Side-chain variants of a minibinder against the BRCT domain of rice DNA polymerase lambda

The starting design is a 91-residue minibinder that rests its first and third helices against the BRCT domain of DNA polymerase lambda from Oryza sativa subsp. japonica. All structures here are modeled, and every effect on binding is a prediction rather than a measurement.

Target sequence: DPDGMFRGVSAFVVPHAVQSRRLEVWKQRLAQMGGRVQEKLAAKGGGGAVTHVLAADAKALLRELDAAWLHRFRGSVVSFEWLEECLKSGERLPEHKFAI

Starting design: GPDDESEEELRRLFRDWNRRQFERSRPSFRRGLRRYLWAKKNGAAGAAPPPPGQPVPADPEVEAAVDAVFRRIEADPEAYAEIYKEVMRAQ

Here is the predicted structure of the unmutated complex.
Amino acid sequence: DPDGMFRGVSAFVVPHAVQSRRLEVWKQRLAQMGGRVQEKLAAKGGGGAVTHVLAADAKALLRELDAAWLHRFRGSVVSFEWLEECLKSGERLPEHKFAI
Amino acid sequence: GPDDESEEELRRLFRDWNRRQFERSRPSFRRGLRRYLWAKKNGAAGAAPPPPGQPVPADPEVEAAVDAVFRRIEADPEAYAEIYKEVMRAQ
Repeated sequence: DPDGMFRGVSAFVVPHAVQSRRLEVWKQRLAQMGGRVQEKLAAKGGGGAVTHVLAADAKALLRELDAAWLHRFRGSVVSFEWLEECLKSGERLPEHKFAI
Repeated sequence: GPDDESEEELRRLFRDWNRRQFERSRPSFRRGLRRYLWAKKNGAAGAAPPPPGQPVPADPEVEAAVDAVFRRIEADPEAYAEIYKEVMRAQ
């Protein structure tokens, strides 16, 4: 089961302050390891709810997403370092260590 | 100018975001900060902190430092993001 590390992860990836090529590699890695990449924020009452928001930092996050939405969001808001360190270690690391 | 207004709004949103994250995380952040400052004070002497989830030994100097950091963040919420990163990445 080499692709299970991100099972249950449904991520919205914030594009600011990161090269497009790196973003595509990260999205590919997430998908390859059981995650789902959401291209739009979830509609009300729908499946495919976002569990993770990934961003370079808080300013990139706030440039992309409405602050009110973010305050209501109950999932994990983490830096891309979370993804990088998970990939390096081969295991899903605690999101709170990388919280934005 | 318009660039100035956008930067001002982003700065305000950033400050508000940090304040909310600080308030949501106060107990866990306080524990992490205490452990971080304890380790910083005692690490040069080779003392290792207890395993994660275990309290560090009581130390009034460490508690005073924790309180000072909290007052600093309360006065300037924008400081929270970098302090949090430093503290939690050290764990």

On binder helix 1, Leu10, Leu13 and Phe14 cover a helical stretch of the target comprising Ala58, Lys59, Leu62 and Arg63. Binder Trp17 sits among target Leu61, Leu62, Leu70, Val77 and Ile100, while binder Arg20 meets target His71. From helix 3, Tyr84, Met88 and Arg89 engage the target segment from His96 to Ala99, and Arg89 also pairs with target Glu81. Each variant is made from, and compared with, the running best, which is initially this design.

Leu10Trp sharply decreases predicted affinity. Binder Leu10 lies against target Lys59 and Arg63, whose long side chains offer nonpolar surface beneath their charged tips. With tryptophan there, the complex cannot be modeled with confidence. The rigid indole may be too bulky for this spot.

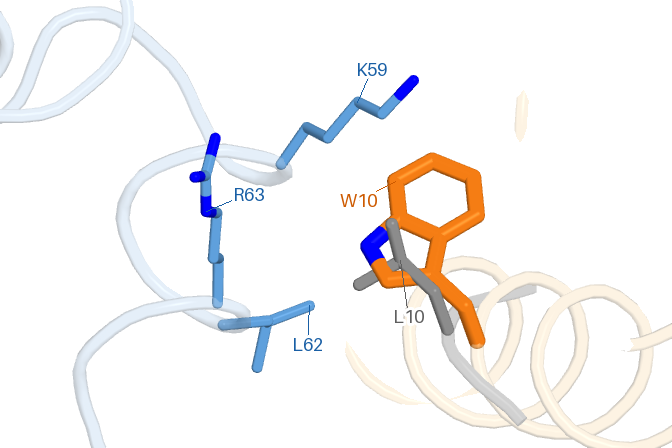
Leu10Trp is shown with target Lys59, Leu62 and Arg63, with the old side chain in gray, the new one in orange and target residues in blue. Only one of the repeated predictions is pictured each time, with dashes for its possible hydrogen bonds; a bond that most other predictions lack is treated as absent in the text.

Arg89Met, on helix 3, gives a far poorer predicted binder. The arginine forms a salt bridge with target Glu81, donates a hydrogen bond to the Lys97 backbone and leans on Phe98. Methionine is also long and flexible but can supply neither polar interaction, which may be why the variant has no reliable placement on the target.

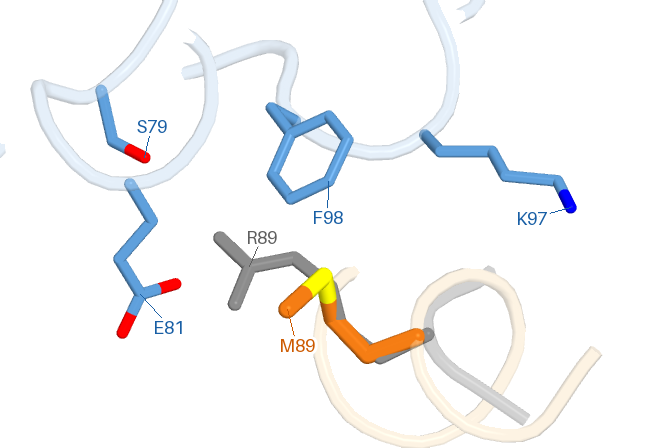
Arg89Met is overlaid on the earlier design's pose, beside target Ser79, Glu81, Lys97 and Phe98.

With Met88Ala, computed binding goes down steeply. Binder Met88 rests against target Lys97, and a lone methyl group is unlikely to span the same distance. The binding mode becomes uncertain, suggesting that this modest contact helps to seat helix 3.

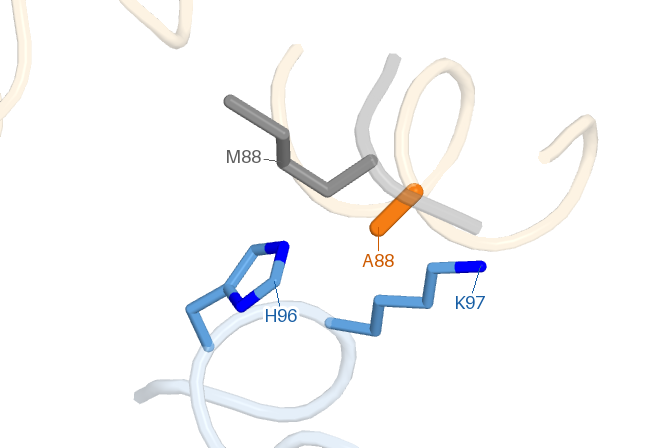
Met88Ala is shown with target His96 and Lys97.

Leu10Ala is predicted to be severely damaging. Alanine suits a helix well, but it lacks the branched side chain that reaches target Lys59 and Arg63, and no dependable complex emerges. Since a much smaller residue fails as a much larger one does, the position appears to need a close fit.

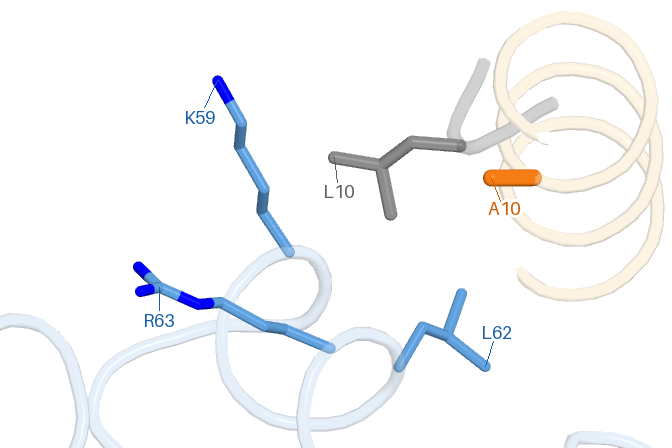
Leu10Ala is shown with target Lys59, Leu62 and Arg63.

Leu10His is predicted to diminish binding greatly. Histidine is nearer to leucine in size, yet it presents a flat, polar ring to target Lys59 and Arg63, and the binder's position is left unresolved. Taken together, these swaps suggest that both the size and the aliphatic shape of Leu10 matter.

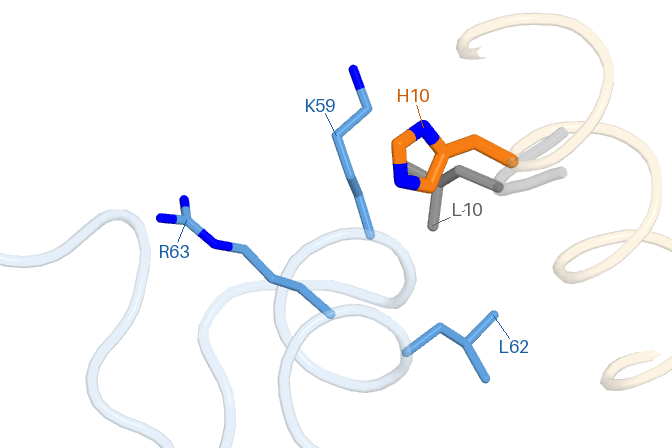
Leu10His is shown with target Lys59, Leu62 and Arg63.

For Arg89Ile, predicted affinity decreases by a wide margin. A short, branched hydrocarbon cannot reproduce arginine's interactions with target Glu81 and the Lys97 backbone, and the model gives no trustworthy arrangement. Isoleucine and methionine differ in shape but both lack charge and hydrogen-bond donors, the likely common cause of their losses.

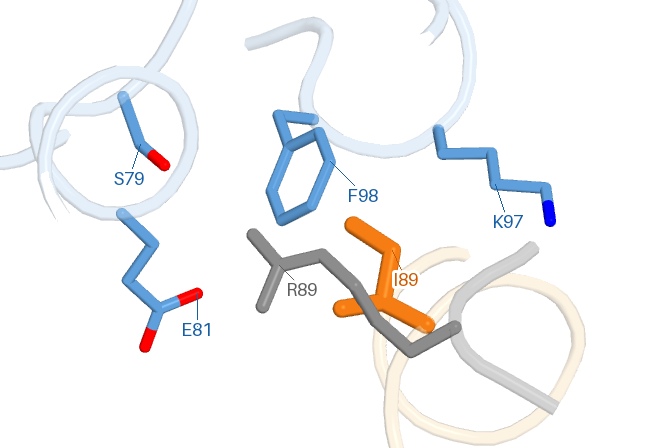
Arg89Ile is overlaid on the earlier design's pose, beside target Ser79, Glu81, Lys97 and Phe98.

The Gln21Trp variant is a much poorer predicted binder. Binder Gln21 only grazes target Ile100, so the existing contact hardly accounts for so large an effect, and the variant's own contacts cannot be assigned. One possibility is that a large ring does not fit beside Ile100.

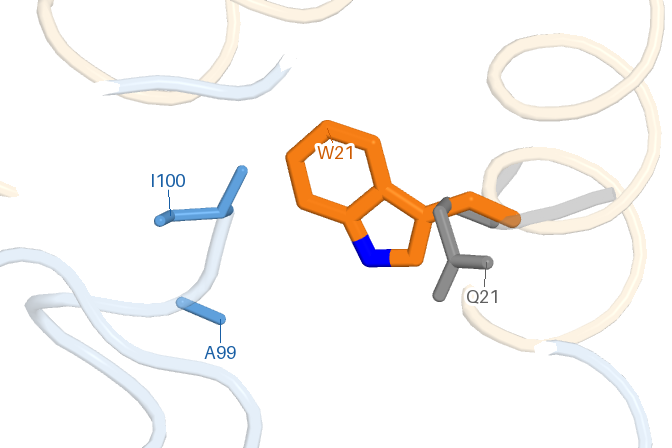
Gln21Trp is overlaid on the earlier design's pose, beside target Ala99 and Ile100.

When Trp17Ile and Arg20Leu are made together, computed binding goes far down. The first swap removes the indole that fills the target's hydrophobic pocket and hydrogen-bonds to the Ile100 backbone. The second removes a side chain that lies along target His71 and hydrogen-bonds to it. No convincing interface remains, and this variant alone cannot apportion the loss between the swaps.

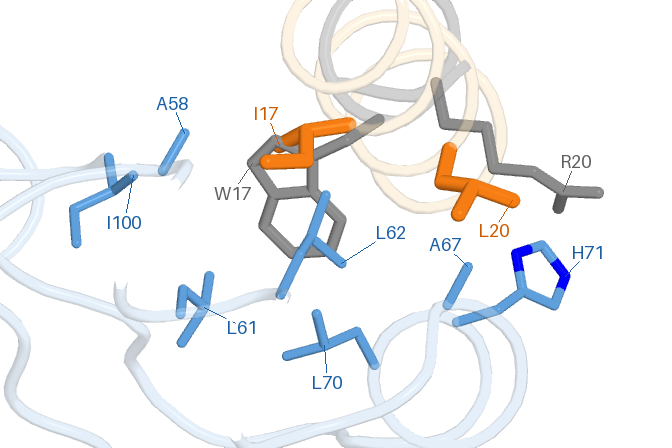
Trp17Ile and Arg20Leu are shown with target Ala58, Leu61, Leu62, Ala67, Leu70, His71 and Ile100.

Leu13Tyr is predicted to be highly damaging. Binder Leu13 meets target Leu62, a residue that binder Phe14 and Trp17 also touch. The tyrosine variant does not settle into a well-defined complex, perhaps because a longer, hydroxyl-tipped ring fits badly into this nonpolar cluster.

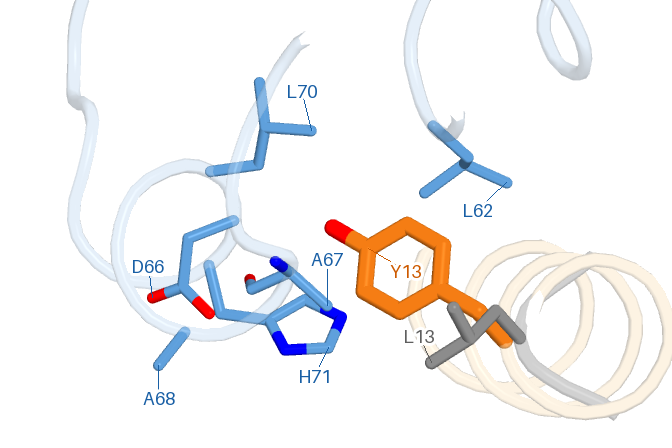
Leu13Tyr is overlaid on the earlier design's pose, beside target Leu62, Asp66, Ala67, Ala68, Leu70 and His71.

Trp17Phe brings a large decrease in predicted affinity. Phenylalanine remains aromatic, but it offers less surface to target Leu61, Leu62, Leu70, Val77 and Ile100, and has no ring NH to donate to the Ile100 backbone. The docking becomes unreliable, so aromatic character alone seems insufficient for this pocket.

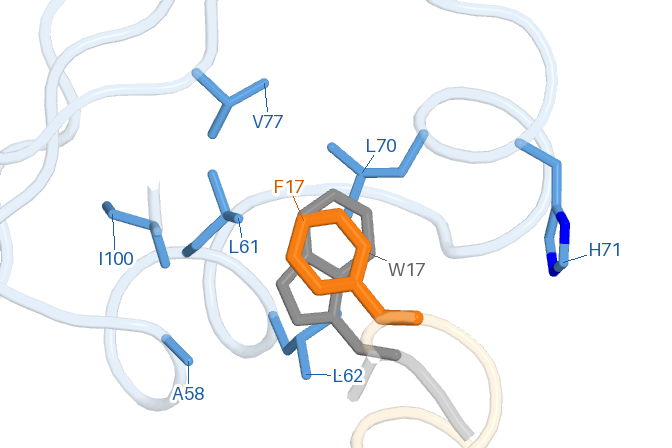
Trp17Phe is shown with target Ala58, Leu61, Leu62, Leu70, His71, Val77 and Ile100.

Leu13Val yields a far poorer predicted binder. Valine is hydrophobic, but it has less reach toward target Leu62 and is less favorable in a helix, and the bound geometry is in doubt. Alongside the tyrosine result, this points to a preference for leucine's particular shape. The starting design remains the running best.

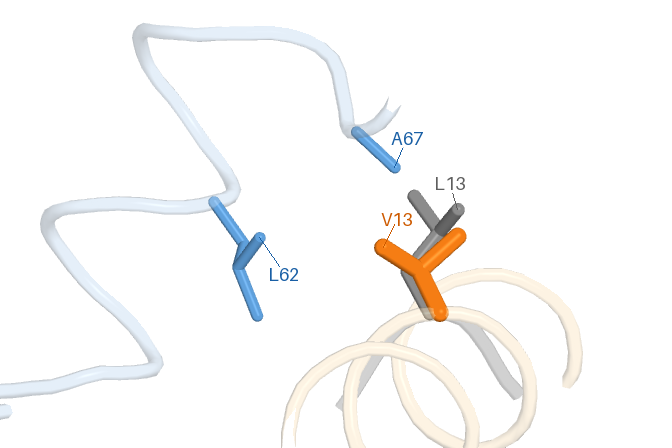
Leu13Val is shown with target Leu62 and Ala67.

Ser25Tyr increases predicted affinity. Binder Ser25 makes no consistent contact with the target, whereas tyrosine extends from helix 1 to lie against target His96 and Ala99. Hydrogen bonds also appear nearby, from binder Gln21 to the target Ile100 backbone and from binder Arg24 to the target Gly75 backbone. The ring probably adds buried surface and steadies this part of the helix so that its polar neighbors can engage. This variant becomes the running best.

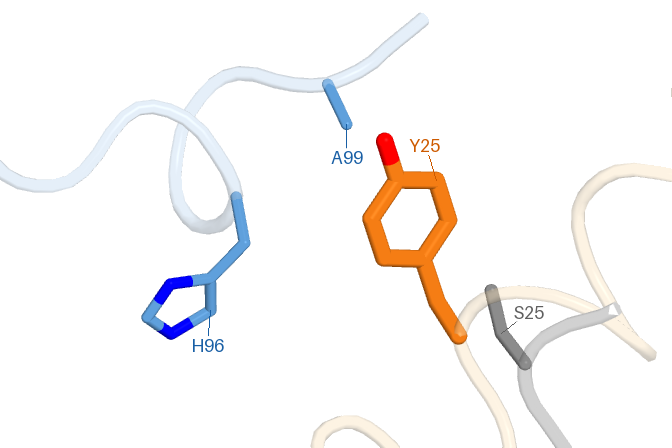
Ser25Tyr is shown with target His96 and Ala99.

Glu5Leu and Arg20Phe, introduced together, are predicted to boost binding. In the loop before binder helix 1, Glu5 has no lasting target contact, and leucine only brushes target Leu62 and Arg63. At position 20, phenylalanine gives up arginine's hydrogen bond to target His71 but stays against that residue, which binder Trp17 now touches as well. Binder Arg89 meanwhile loses a hydrogen bond to target Ser79. Closer aromatic packing around His71 could explain the gain, but neither swap is tested alone, so the credit belongs to the pair. Both are carried forward with Tyr25.

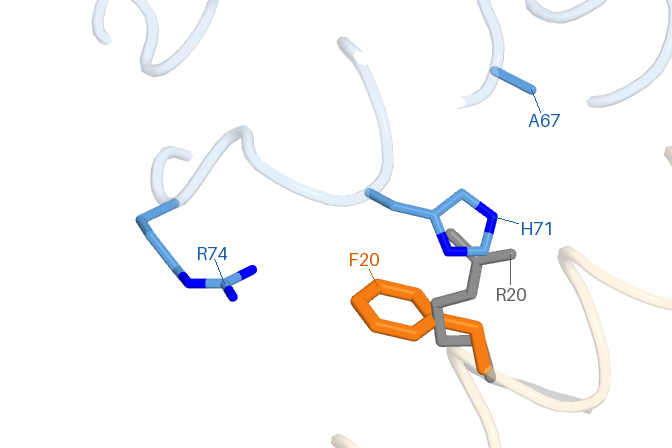
Arg20Phe is shown with target Ala67, His71 and Arg74.

With Trp17Tyr, computed binding goes down sharply from the new running best. Tyrosine still sits among target Leu61, Leu62, Leu70 and Ile100, and still hydrogen-bonds to the Ile100 backbone. It loses touch with target His71, however, while binder Leu13 parts from target Leu62 and binder Met88 from target Lys97. A ring with a donor is apparently not enough, and tryptophan's larger outline may set how the rest of the binder sits. Trp17 is kept.

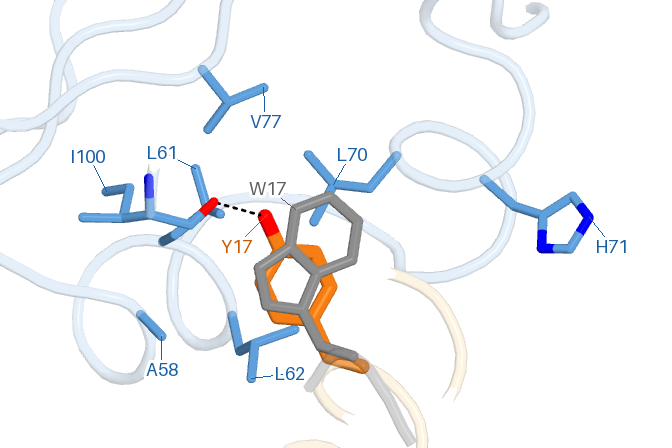
Trp17Tyr is shown with target Ala58, Leu61, Leu62, Leu70, His71, Val77 and Ile100.

Gln21Tyr is predicted to diminish binding severely. In the running best, binder Gln21 hydrogen-bonds to the backbone of target Ile100, whereas the tyrosine variant cannot be placed with any certainty. Tryptophan is also damaging here, in a design that lacks this bond, so crowding at the edge of the Trp17 pocket fits both results better than loss of the bond alone. Gln21 stays.

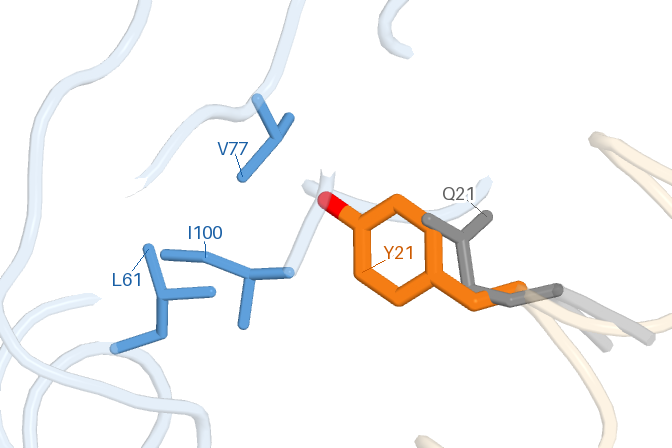
Gln21Tyr is shown with target Leu61, Val77 and Ile100.

Ser28Leu is predicted to be advantageous. Binder Ser28, a helical turn beyond Tyr25, has no stable partner on the target, while leucine reaches target His96. Binder Tyr84 loses its contact with target Ala99, but the added nonpolar cover on His96, perhaps helped by leucine's preference for helices, seems to outweigh that. The swap joins the running best.

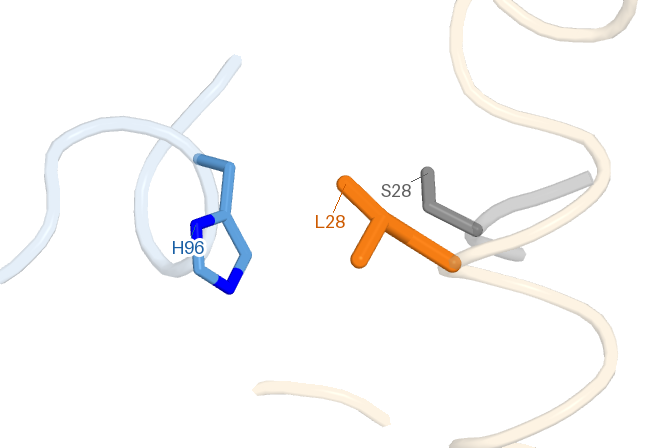
Ser28Leu is shown with target His96.

Trp17Arg makes a far poorer predicted binder. Arginine can donate hydrogen bonds, but it brings a flexible, charged group to a pocket lined by target Leu61, Leu62, Leu70, Val77 and Ile100, and no credible bound structure results. As with the other replacements here, the likely problem is the loss of the broad indole, with the cost of burying a charge as an added burden.

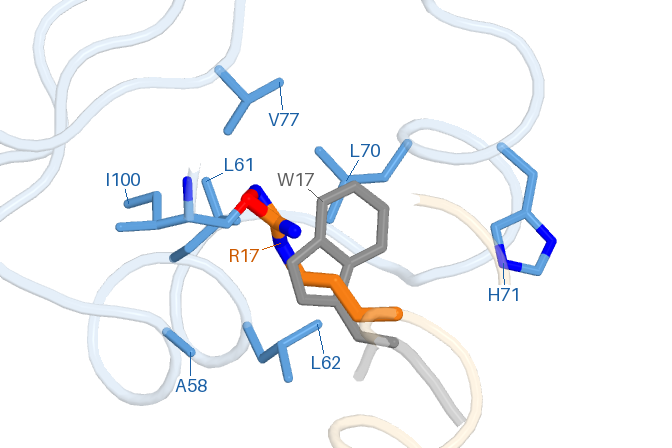
Trp17Arg is shown with target Ala58, Leu61, Leu62, Leu70, His71, Val77 and Ile100.

The best design overall carries Glu5Leu, Arg20Phe, Ser25Tyr and Ser28Leu. It is a far better predicted binder than the starting design, and its interface is modeled with confidence.

Final design: GPDDLSEEELRRLFRDWNRFQFERYRPLFRRGLRRYLWAKKNGAAGAAPPPPGQPVPADPEVEAAVDAVFRRIEADPEAYAEIYKEVMRAQ

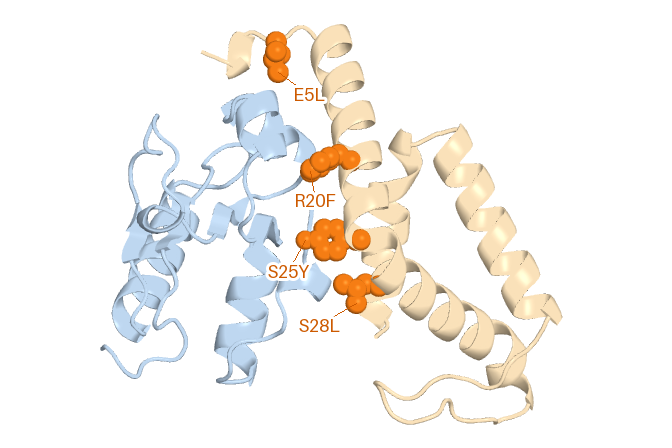
The whole final complex is shown with the target in pale blue, the binder in pale orange and the side chains that differ from the start as orange spheres.

Against this target, the predictions favor a helix anchored by tryptophan at binder position 17, filling the hydrophobic pocket and hydrogen-bonding to the target Ile100 backbone. They favor leucines at positions 10 and 13, facing target Lys59, Leu62 and Arg63, and a slender, polar glutamine at 21. On helix 3 they favor methionine's reach at 88, against target Lys97, and arginine's charge at 89, opposite target Glu81. Binder Pro2, Phe14, Arg24 and Tyr84 also touch the target in the final design, and binder Glu7 forms a salt bridge with target Arg63, but no variant tests these positions.

Predicted affinity increases where larger side chains extend the interface toward target His96, with tyrosine at binder position 25 and leucine at 28. Phenylalanine at 20, against target His71, and leucine at 5 are supported only as a pair. The predictions argue against replacing Trp17, even with another aromatic residue, changing the size or shape of Leu10 or Leu13, placing a bulky ring at 21, trimming Met88 to alanine, or exchanging Arg89 for a nonpolar side chain.